# Mutating an antibody Fv against a bacterial transposase

This site on a bacterial transposase mixes opposite charges, hydrophobic side chains and glycine-rich loops with exposed backbone. A binder has to fit against the nonpolar parts while replacing the water it strips from the polar ones. All structures and outcomes here are computed predictions, unverified by experiment.

Target sequence: MIPVPGGVKVWLATGHTDMRKGFPGLSLMVQETLKRDPMCGHLFVFRGRGGGLIKVIWHDGQGACLFTKKLERGRFIWPSAADGTVVITPGQLGYLLEGIDWRMPQKTWRPTSVG

Starting Fv: VH: EVQLQQSGPELVKPGASVKMSCKASGYTFTDYYMHWVKQKPGQGLEWIGYIHAGYDYTKYNEKFKGKATLTSDKSSSTAYMELSSLTSEDSAVYYCARGDTLDYWGQGTLVTVSA VL: DIVMTQSPATLSVTPGDRVSLSCRASQSINNLLHWYRQKSHESPRLLIKYATTLQSGIPSRFSGSGSGSDFTLSINSVEPEDVGVYYCQNDVLGKSTFGSGTKLEIK

Predicted structure:
């Protein structure tokens, strides 16, 4: 499991990303495409063209971290937003990583502003 | 209830330093960024920088590097800003605000630099 | 550095008017644009985050639109309590830059 502190946001890059990129290439995408600081401690999540491979990058105060998960079959459920990124909760990330539908909140739990 | 309580007004002489505080309550201090913002009388807002107490990361506006120093104390849930080598241009109200969007603001600390 | 240009500098209105405040960024900032209102002698207050998302506790007469470089804050029916200075702000690359503000006054 990725250790996610409270208050940390999870930024999903919509669409698909060249999964041959390692941390330097994904970090550059955070800066140039997402317009965010890759050092900020938030998580940035990218999905490959086939939908079964994701990479998550972040800085944890000690260094650069990269997490990769490849499904043996099936695809990660992904947002359809047209304009680049979606911010999700750490709980939604947990559901996403388990391959379940993270968009169906059972408790209607919502931060007072955005999910 | 989220609250940011700032230290009281400061009257200081040119060339001196001042250190002000921003005490956070109502949330987990180490999970969020604390931003600092300057406002000269009758003027707009100018971002100074931020600190993340839990991640131990700071970022400064280039204009304020060497002028402002941001620190925090996890045990007291308090963020600090020190301004050095004060001049009349440093006379302003200084706000702390919780990030990454600035959803809660302190009441401001007035700093007056007078010979 | 990204320059944030707000217009108009001052807007005088009658209660009940629909108003629009403009904020333009010198380059694309995606949706990383936030709106604040500062009443006289008060701290700023977040109204809209990520260009279009209404902050909890803000009246529904406020709305935001735009993306890329052109952004608008709209007030459907201005109330006397809406008097103040409105700032837009981007946080591209973790750096915050505020616009110069639009002062909203009641005639």
């Amino acid at each position: 499991m990725i250790p996610v502190p409270g208050g940390v946001k999870v930024w999903l890059a919509t669409g698909h990303t060249d999964m041959r990129k390692g941390f330097p290439g994904l970090s550059l995408m955070v800066q140039e495409t997402l317009k965010r600081d890759p050092m900020c401690g938030h998580l940035f999540v990218f999905r490959g063209r086939g939908g079964g491979l994701i990479k998550v990058i972040w800085h944890d105060g000690q260094g650069a971290c990269l997490f990769t998960k490849k499904l043996e079959r099936g695809r990660f459920i992904w947002p359809s937003a047209a304009d680049g990124t979606v911010v999700i909760t750490p709980g939604q990330l947990g559901y996403l990583l388990e391959g379940i539908d993270w968009r169906m909140p059972q408790k209607t739990w919502r931060p007072t502003s955005v999910g | 209830e989220v609250q940011l309580q700032q230290s009281g007004p400061e009257l200081v002489k040119p060339g001196a330093s001042v250190k002000m505080s921003c005490k956070a309550s109502g949330y987990t201090f180490t999970d969020y960024y604390m931003h600092w913002v300057k406002q000269k009388p009758g003027q707009g807002l100018e971002w100074i920088g931020y600190i993340h107490a839990g991640y131990d990361y700071t970022k400064y506006n280039e204009k304020f590097k060497g002028k402002a120093t941001l620190t925090s104390d996890k045990s007291s849930s308090t963020a600090y800003m020190e301004l050095s080598s004060l001049t009349s241009e440093d006379s302003a109200v200084y706000y702390c605000a919780r990030g990454d969007t600035l959803d809660y603001w302190g009441q401001g600390t007035l700093v007056t630099v007078s010979a | 550095d990204i320059v944030m240009t707000q217009s108009p500098a001052t807007l005088s209105v009658t209660p009940g008017d629909r108003v629009s405040l403009s904020c333009r960024a010198s380059q694309s900032i995606n949706n990383l644009l936030h709106w604040y209102r500062q009443k006289s002698h008060e701290s700023p207050r977040l109204l809209i985050k990520y260009a279009t998302t209404l902050q909890s506790g803000i009246p529904s007469r406020f709305s935001g639109s735009g993306s890329g470089s052109d952004f608008t804050l709209s007030i459907n029916s201005v109330e006397p309590e809406d008097v103040g200075v409105y700032y837009c702000q981007n946080d591209v690359l973790g750096k915050s830059t505020f616009g110069s503000g639009t002062k909203l006054e009641i005639k």

Numbering is sequential along each chain. Binder residues are marked HC (heavy chain) or LC (light chain), and unmarked residues belong to the target.

Initially, the HC reaches the Gly6–Gly7 loop, the stretch from Asp37 to Gly41, and His59 to Gly61. The LC lies against Trp11 and the region from Gln31 to Arg36. Each round mutates the best design so far and is compared with it.

## Round 1: HC H52Y

The predicted effect of HC H52Y on binding is negative. HC His52, in CDR-H2, has no stable target contact, and the tyrosine variant cannot be placed reliably. The larger phenol may fit poorly. Histidine stays.

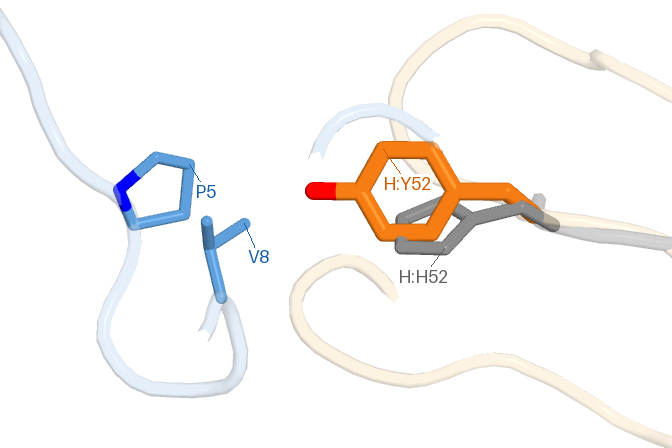
HC H52Y near target Pro5 and Val8, with the old side chain gray, the new one orange and target residues blue. Only one of the repeated predictions is pictured each time, with dashes for its possible hydrogen bonds; the description keeps to bonds found in a majority of the models.

## Round 2: LC S28R

With LC S28R, the binder is expected to bind less strongly. LC Ser28, in CDR-L1, only grazes Lys35. Arginine might repel that lysine, but the variant's placement is too uncertain to tell. Serine stays.

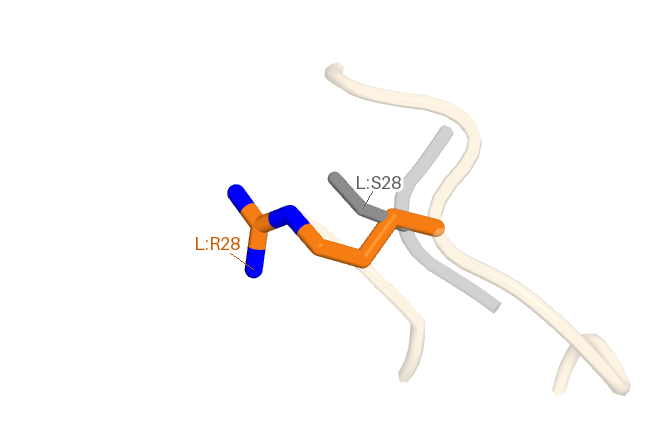
LC S28R, with no target residue close enough to draw.

## Round 3: HC D100Q and LC V92E

HC D100Q with LC V92E is predicted to destabilize the complex greatly. HC Asp100, in CDR-H3, forms salt bridges with Lys9 and Arg36, which neutral glutamine cannot. LC Val92, in CDR-L3, just brushes Lys35. No dependable complex emerges, and both mutations are dropped.

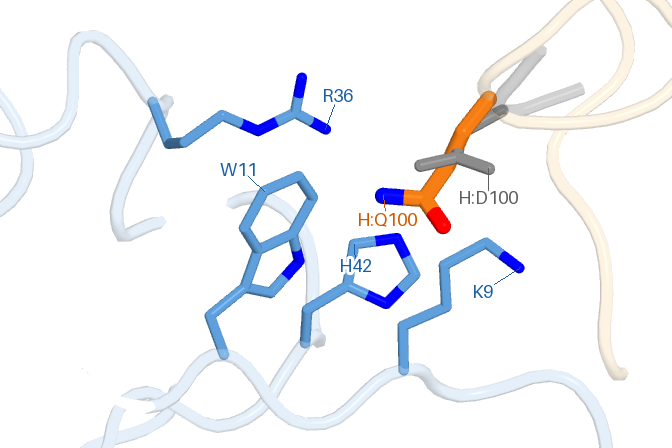
HC D100Q laid onto the earlier design's pose, near target Lys9, Trp11, Arg36 and His42.

## Round 4: LC K49T and LC V92Q

The computed effect of LC K49T with LC V92Q is strongly negative. LC Lys49 is a framework residue without a lasting target contact, and LC Val92 is peripheral. The old contacts do not explain the loss, and the new ones are uncertain. Neither is kept.

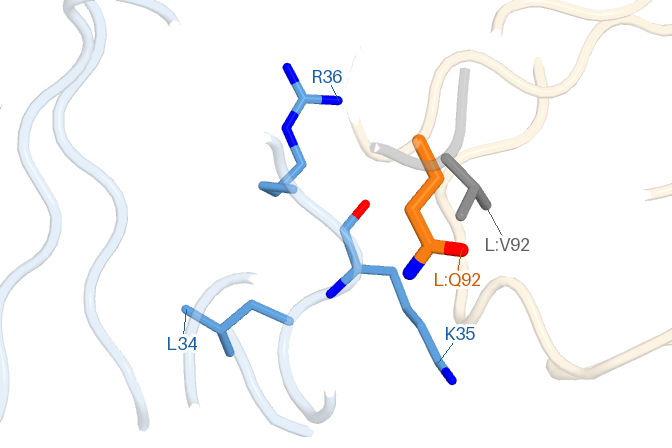
LC V92Q laid onto the earlier design's pose, near target Leu34, Lys35 and Arg36.

## Round 5: HC Y33E and LC V92L

Given HC Y33E and LC V92L, the binder is predicted to hold the target less tightly. HC Tyr33, in CDR-H1, rests on Cys40 and hydrogen-bonds to its backbone. The variant has no trustworthy binding geometry, and either mutation could be responsible. The pair is discarded.

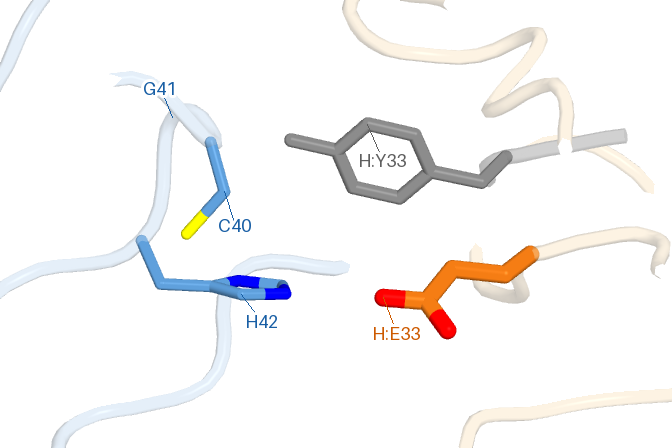
HC Y33E near target Cys40, Gly41 and His42.

## Round 6: HC K59G and LC L32S

HC K59G with LC L32S leaves the modelled complex much less stable. HC Lys59, in CDR-H2, pairs with Asp37, while LC Leu32, in CDR-L1, nestles against Trp11, Lys35 and Arg36. Charge and hydrophobic bulk go together, and no reliable arrangement is found. Both originals stay.

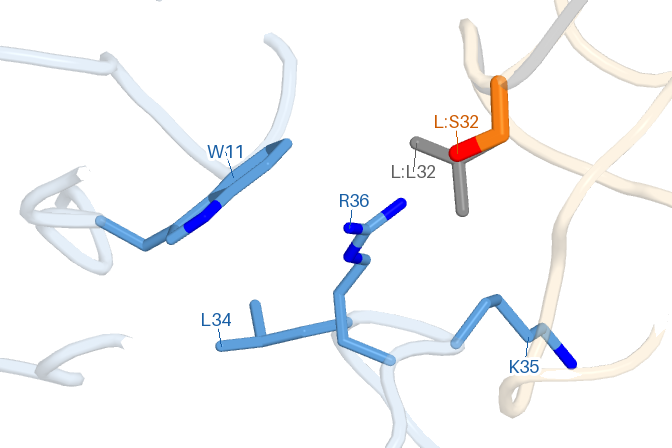
LC L32S laid onto the earlier design's pose, near target Trp11, Leu34, Lys35 and Arg36.

## Round 7: HC Y33E and HC Y57I

The predicted effect of HC Y33E with HC Y57I is strongly positive. HC Glu33 trades the Cys40 contacts for a hydrogen bond to His42. In CDR-H2, HC Ile57 sits against Gly61, whereas the tyrosine hydrogen-bonds to Asp37 and touches Met39. HC Tyr55 leaves Gly61 for Pro5 and Val8, and HC His52 reaches Pro5.

The smaller side chains may let CDR-H2 settle onto this hydrophobic patch, though their separate contributions are unknown. This becomes the best design so far.

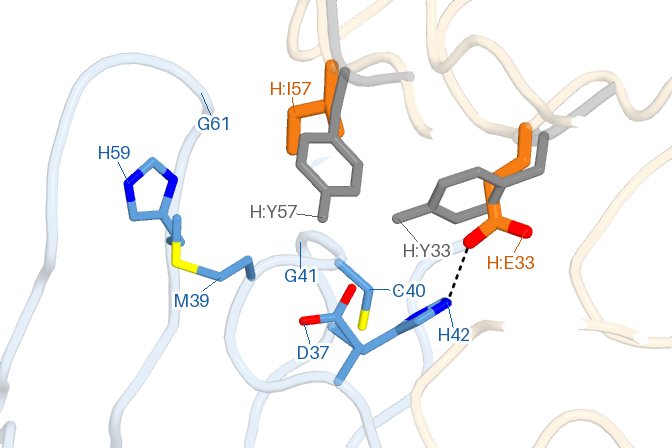
HC Y57I and HC Y33E near target Asp37, Met39, Cys40, His42 and Gly61.

## Round 8: HC D100N and LC N31G

With HC D100N and LC N31G, binding is expected to be much weaker. Asparagine keeps aspartate's shape but lacks its charge for Lys9 and Arg36. LC Asn31 merely skims Gly115, although glycine could loosen CDR-L1. The variant cannot be positioned with confidence, and both are dropped.

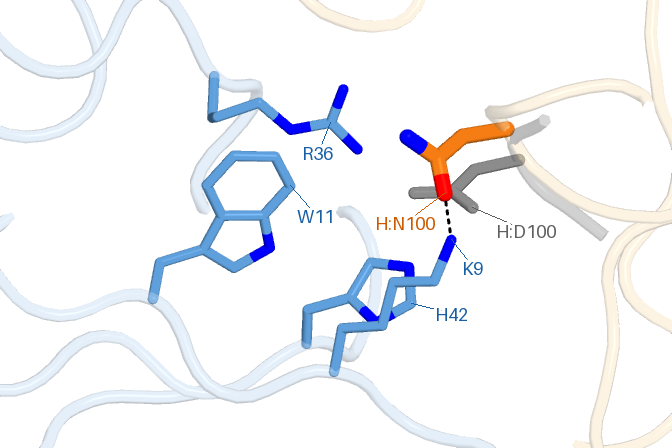
HC D100N near target Lys9, Trp11, Arg36 and His42.

## Round 9: HC D31T

HC D31T is predicted to destabilize the complex markedly. HC Asp31, in CDR-H1, lies against Gly6 and hydrogen-bonds to its backbone. Threonine touches Pro5 instead, and HC His52 loses that proline. The hydrogen bond probably helps align the loops, so aspartate stays.

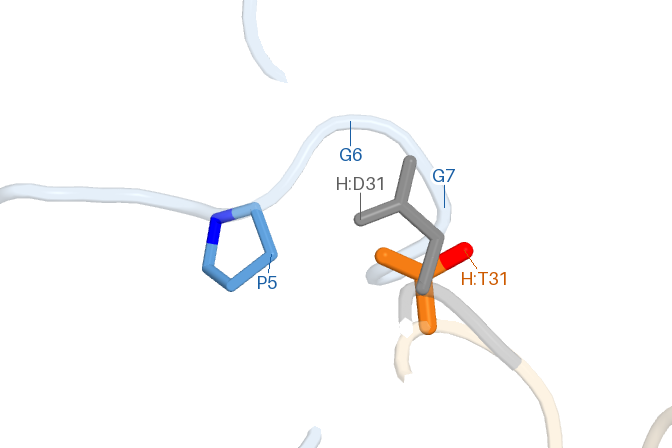
HC D31T near target Pro5, Gly6 and Gly7.

## Round 10: LC L32A

The effect of LC L32A on computed binding is strongly negative. Alanine is likely too short to fill leucine's space between Trp11 and the aliphatic stems of Lys35 and Arg36, although the variant's geometry is unresolved. Leucine stays.

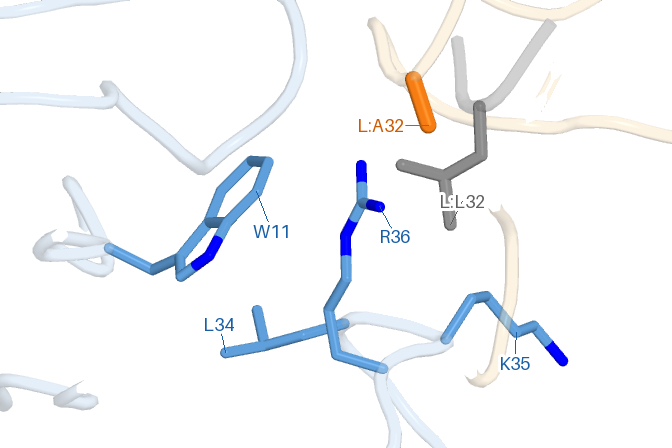
LC L32A near target Trp11, Leu34, Lys35 and Arg36.

## Round 11: LC S96F

With LC S96F, the binder is expected to bind more strongly. Neither side chain at this CDR-L3 position holds a target contact, and LC Leu93 stops leaning on Arg36, so contacts do not explain the gain. The ring may brace the binder internally. It joins the best design so far.

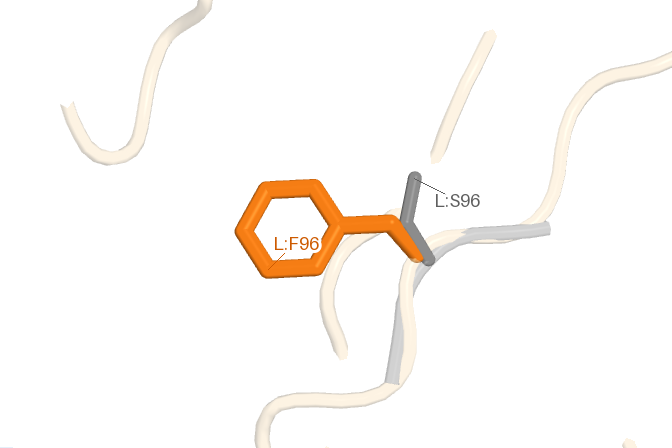
LC S96F, with no target residue within drawing range.

## Round 12: HC D100T and LC L32V

HC D100T with LC L32V sharply destabilizes the modelled complex. HC Thr100 touches His42 and forms neither salt bridge. LC Val32 keeps Trp11 and Arg36 but misses Lys35, and LC Asn30 lets go of Thr33 and Lys35. LC Tyr50 gains Val87, apparently too little compensation. Neither mutation is kept.

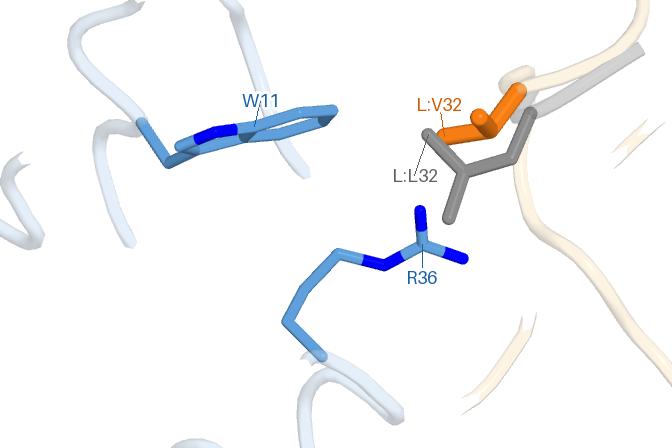
LC L32V near target Trp11 and Arg36, with the old binder laid onto the new pose.

## Round 13: HC D31Y and HC Y55R

The predicted effect of HC D31Y with HC Y55R is strongly negative. HC Tyr31 covers Gly6 and Gly7 without aspartate's hydrogen bonds to their backbone. HC Arg55 still touches Gly41 but gives up the tyrosine's hydrogen bond there and its packing against Pro5, Val8 and Asp60. HC Glu33 also loses His42, suggesting a wider shift. Both are dropped.

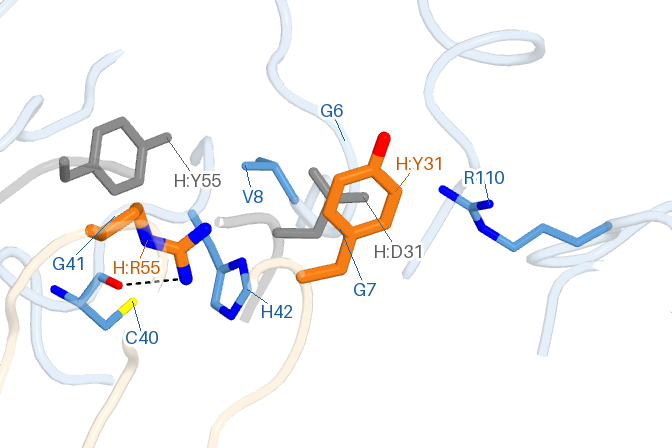
HC Y55R and HC D31Y near target Gly6, Gly7, Val8, Gly41 and His42.

## Round 14: HC D31E and HC D100E

Given HC D31E and HC D100E, the binder is predicted to bind far less strongly. Each keeps its charge and gains a methylene. HC Glu31 loses the hydrogen bonds to Gly6 and Gly7. HC Glu100 keeps Arg36 but swaps Lys9 for His42, which HC Glu33 releases. Length seems to matter at one or both positions, and the aspartates stay.

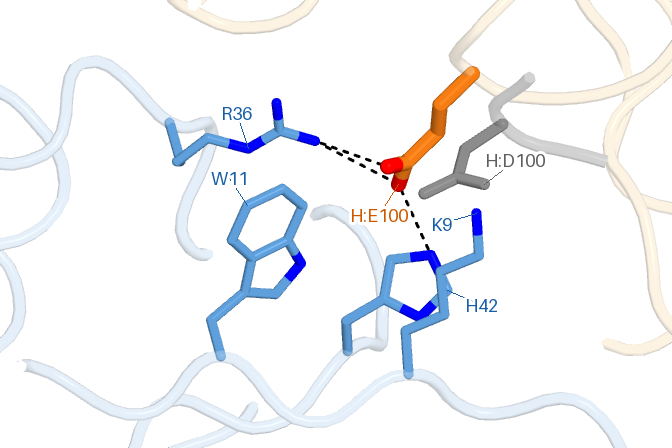
HC D100E near target Lys9, Trp11, Arg36 and His42.

## Round 15: HC H52F

HC H52F is predicted to stabilize the complex. HC His52 touches Pro5, while phenylalanine covers Val8 too, plausibly burying more nonpolar surface. Tyrosine's poorer showing in round 1 could reflect its hydroxyl or the different neighbouring residues there. Phenylalanine joins the best design so far.

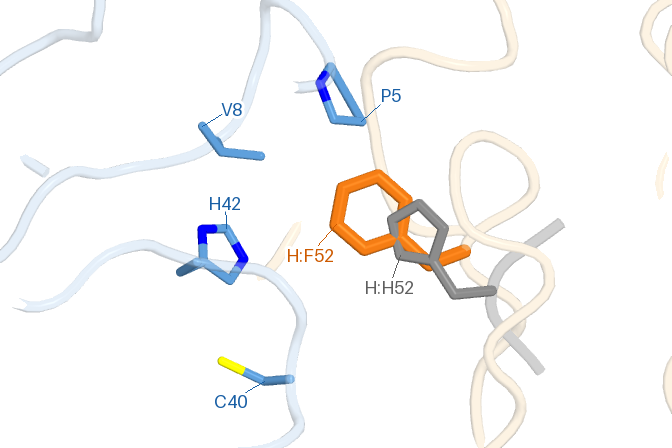
HC H52F near target Pro5, Val8, Cys40 and His42.

## Round 16: HC E33T

The computed effect of HC E33T is negative. The shorter, neutral threonine loses the hydrogen bond to His42. HC Asp100 takes up that histidine and abandons Lys9, which LC Tyr50 also releases. Glutamate may help by occupying His42 and leaving HC Asp100 free for Lys9. It stays.

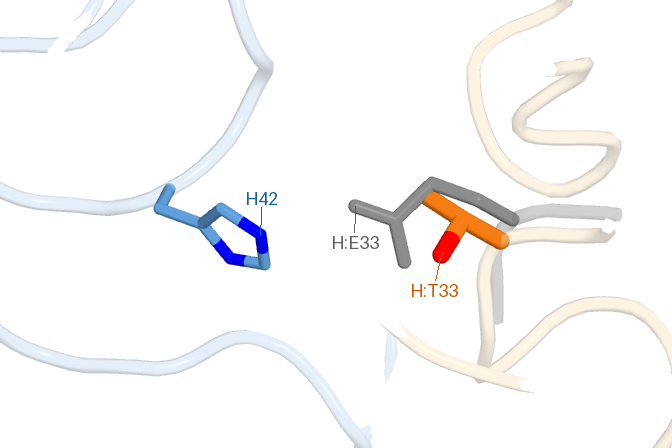
HC E33T near target His42.

## Round 17: HC T30I

With HC T30I, the binder is expected to bind about as strongly. Both side chains only graze Pro5 from CDR-H1, so the added hydrophobicity probably finds little to bury. Threonine stays.

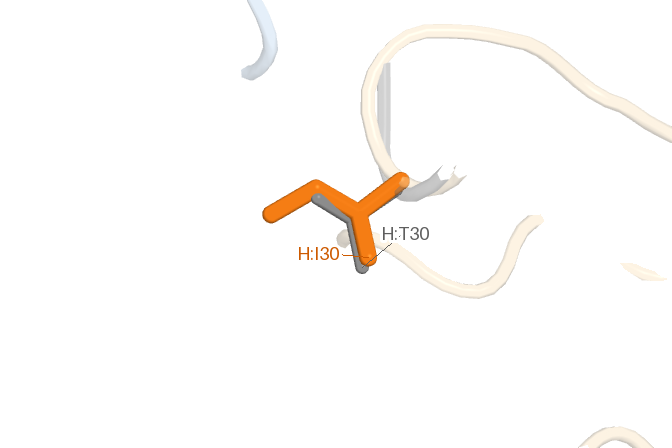
HC T30I, with no target residue near enough to show.

## The final design

The best design overall comes from round 15 and carries HC Y33E, HC H52F, HC Y57I and LC S96F. It is predicted to bind far better than the start, with a confidently modelled interface.

Final Fv: VH: EVQLQQSGPELVKPGASVKMSCKASGYTFTDYEMHWVKQKPGQGLEWIGYIFAGYDITKYNEKFKGKATLTSDKSSSTAYMELSSLTSEDSAVYYCARGDTLDYWGQGTLVTVSA VL: DIVMTQSPATLSVTPGDRVSLSCRASQSINNLLHWYRQKSHESPRLLIKYATTLQSGIPSRFSGSGSGSDFTLSINSVEPEDVGVYYCQNDVLGKFTFGSGTKLEIK

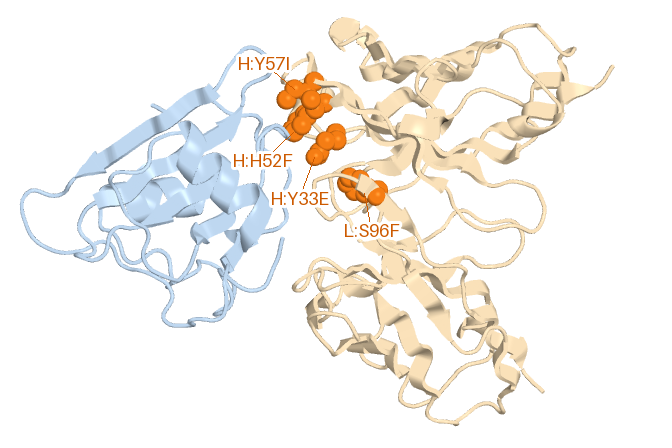
The final complex, with the target pale blue, the binder pale orange and side chains that differ from the start as orange spheres.

## What this target wants

The predictions favor well-placed carboxylates: HC Asp31 at the Gly6 backbone, HC Glu33 at His42, and HC Asp100 between Lys9 and Arg36, although that last position is never mutated alone. LC Asp91 also pairs with Arg36, and HC Lys59 with Asp37.

They also favor nonpolar cover: HC Phe52 and HC Tyr55 over Pro5 and Val8, HC Ile57 at Gly61, and LC Leu32 with LC Tyr50 against Trp11. LC Phe96 seems to help indirectly.

The predictions argue against shrinking LC Leu32, replacing HC Asp31 or HC Asp100, even with glutamate, and putting arginine at LC position 28 near Lys35.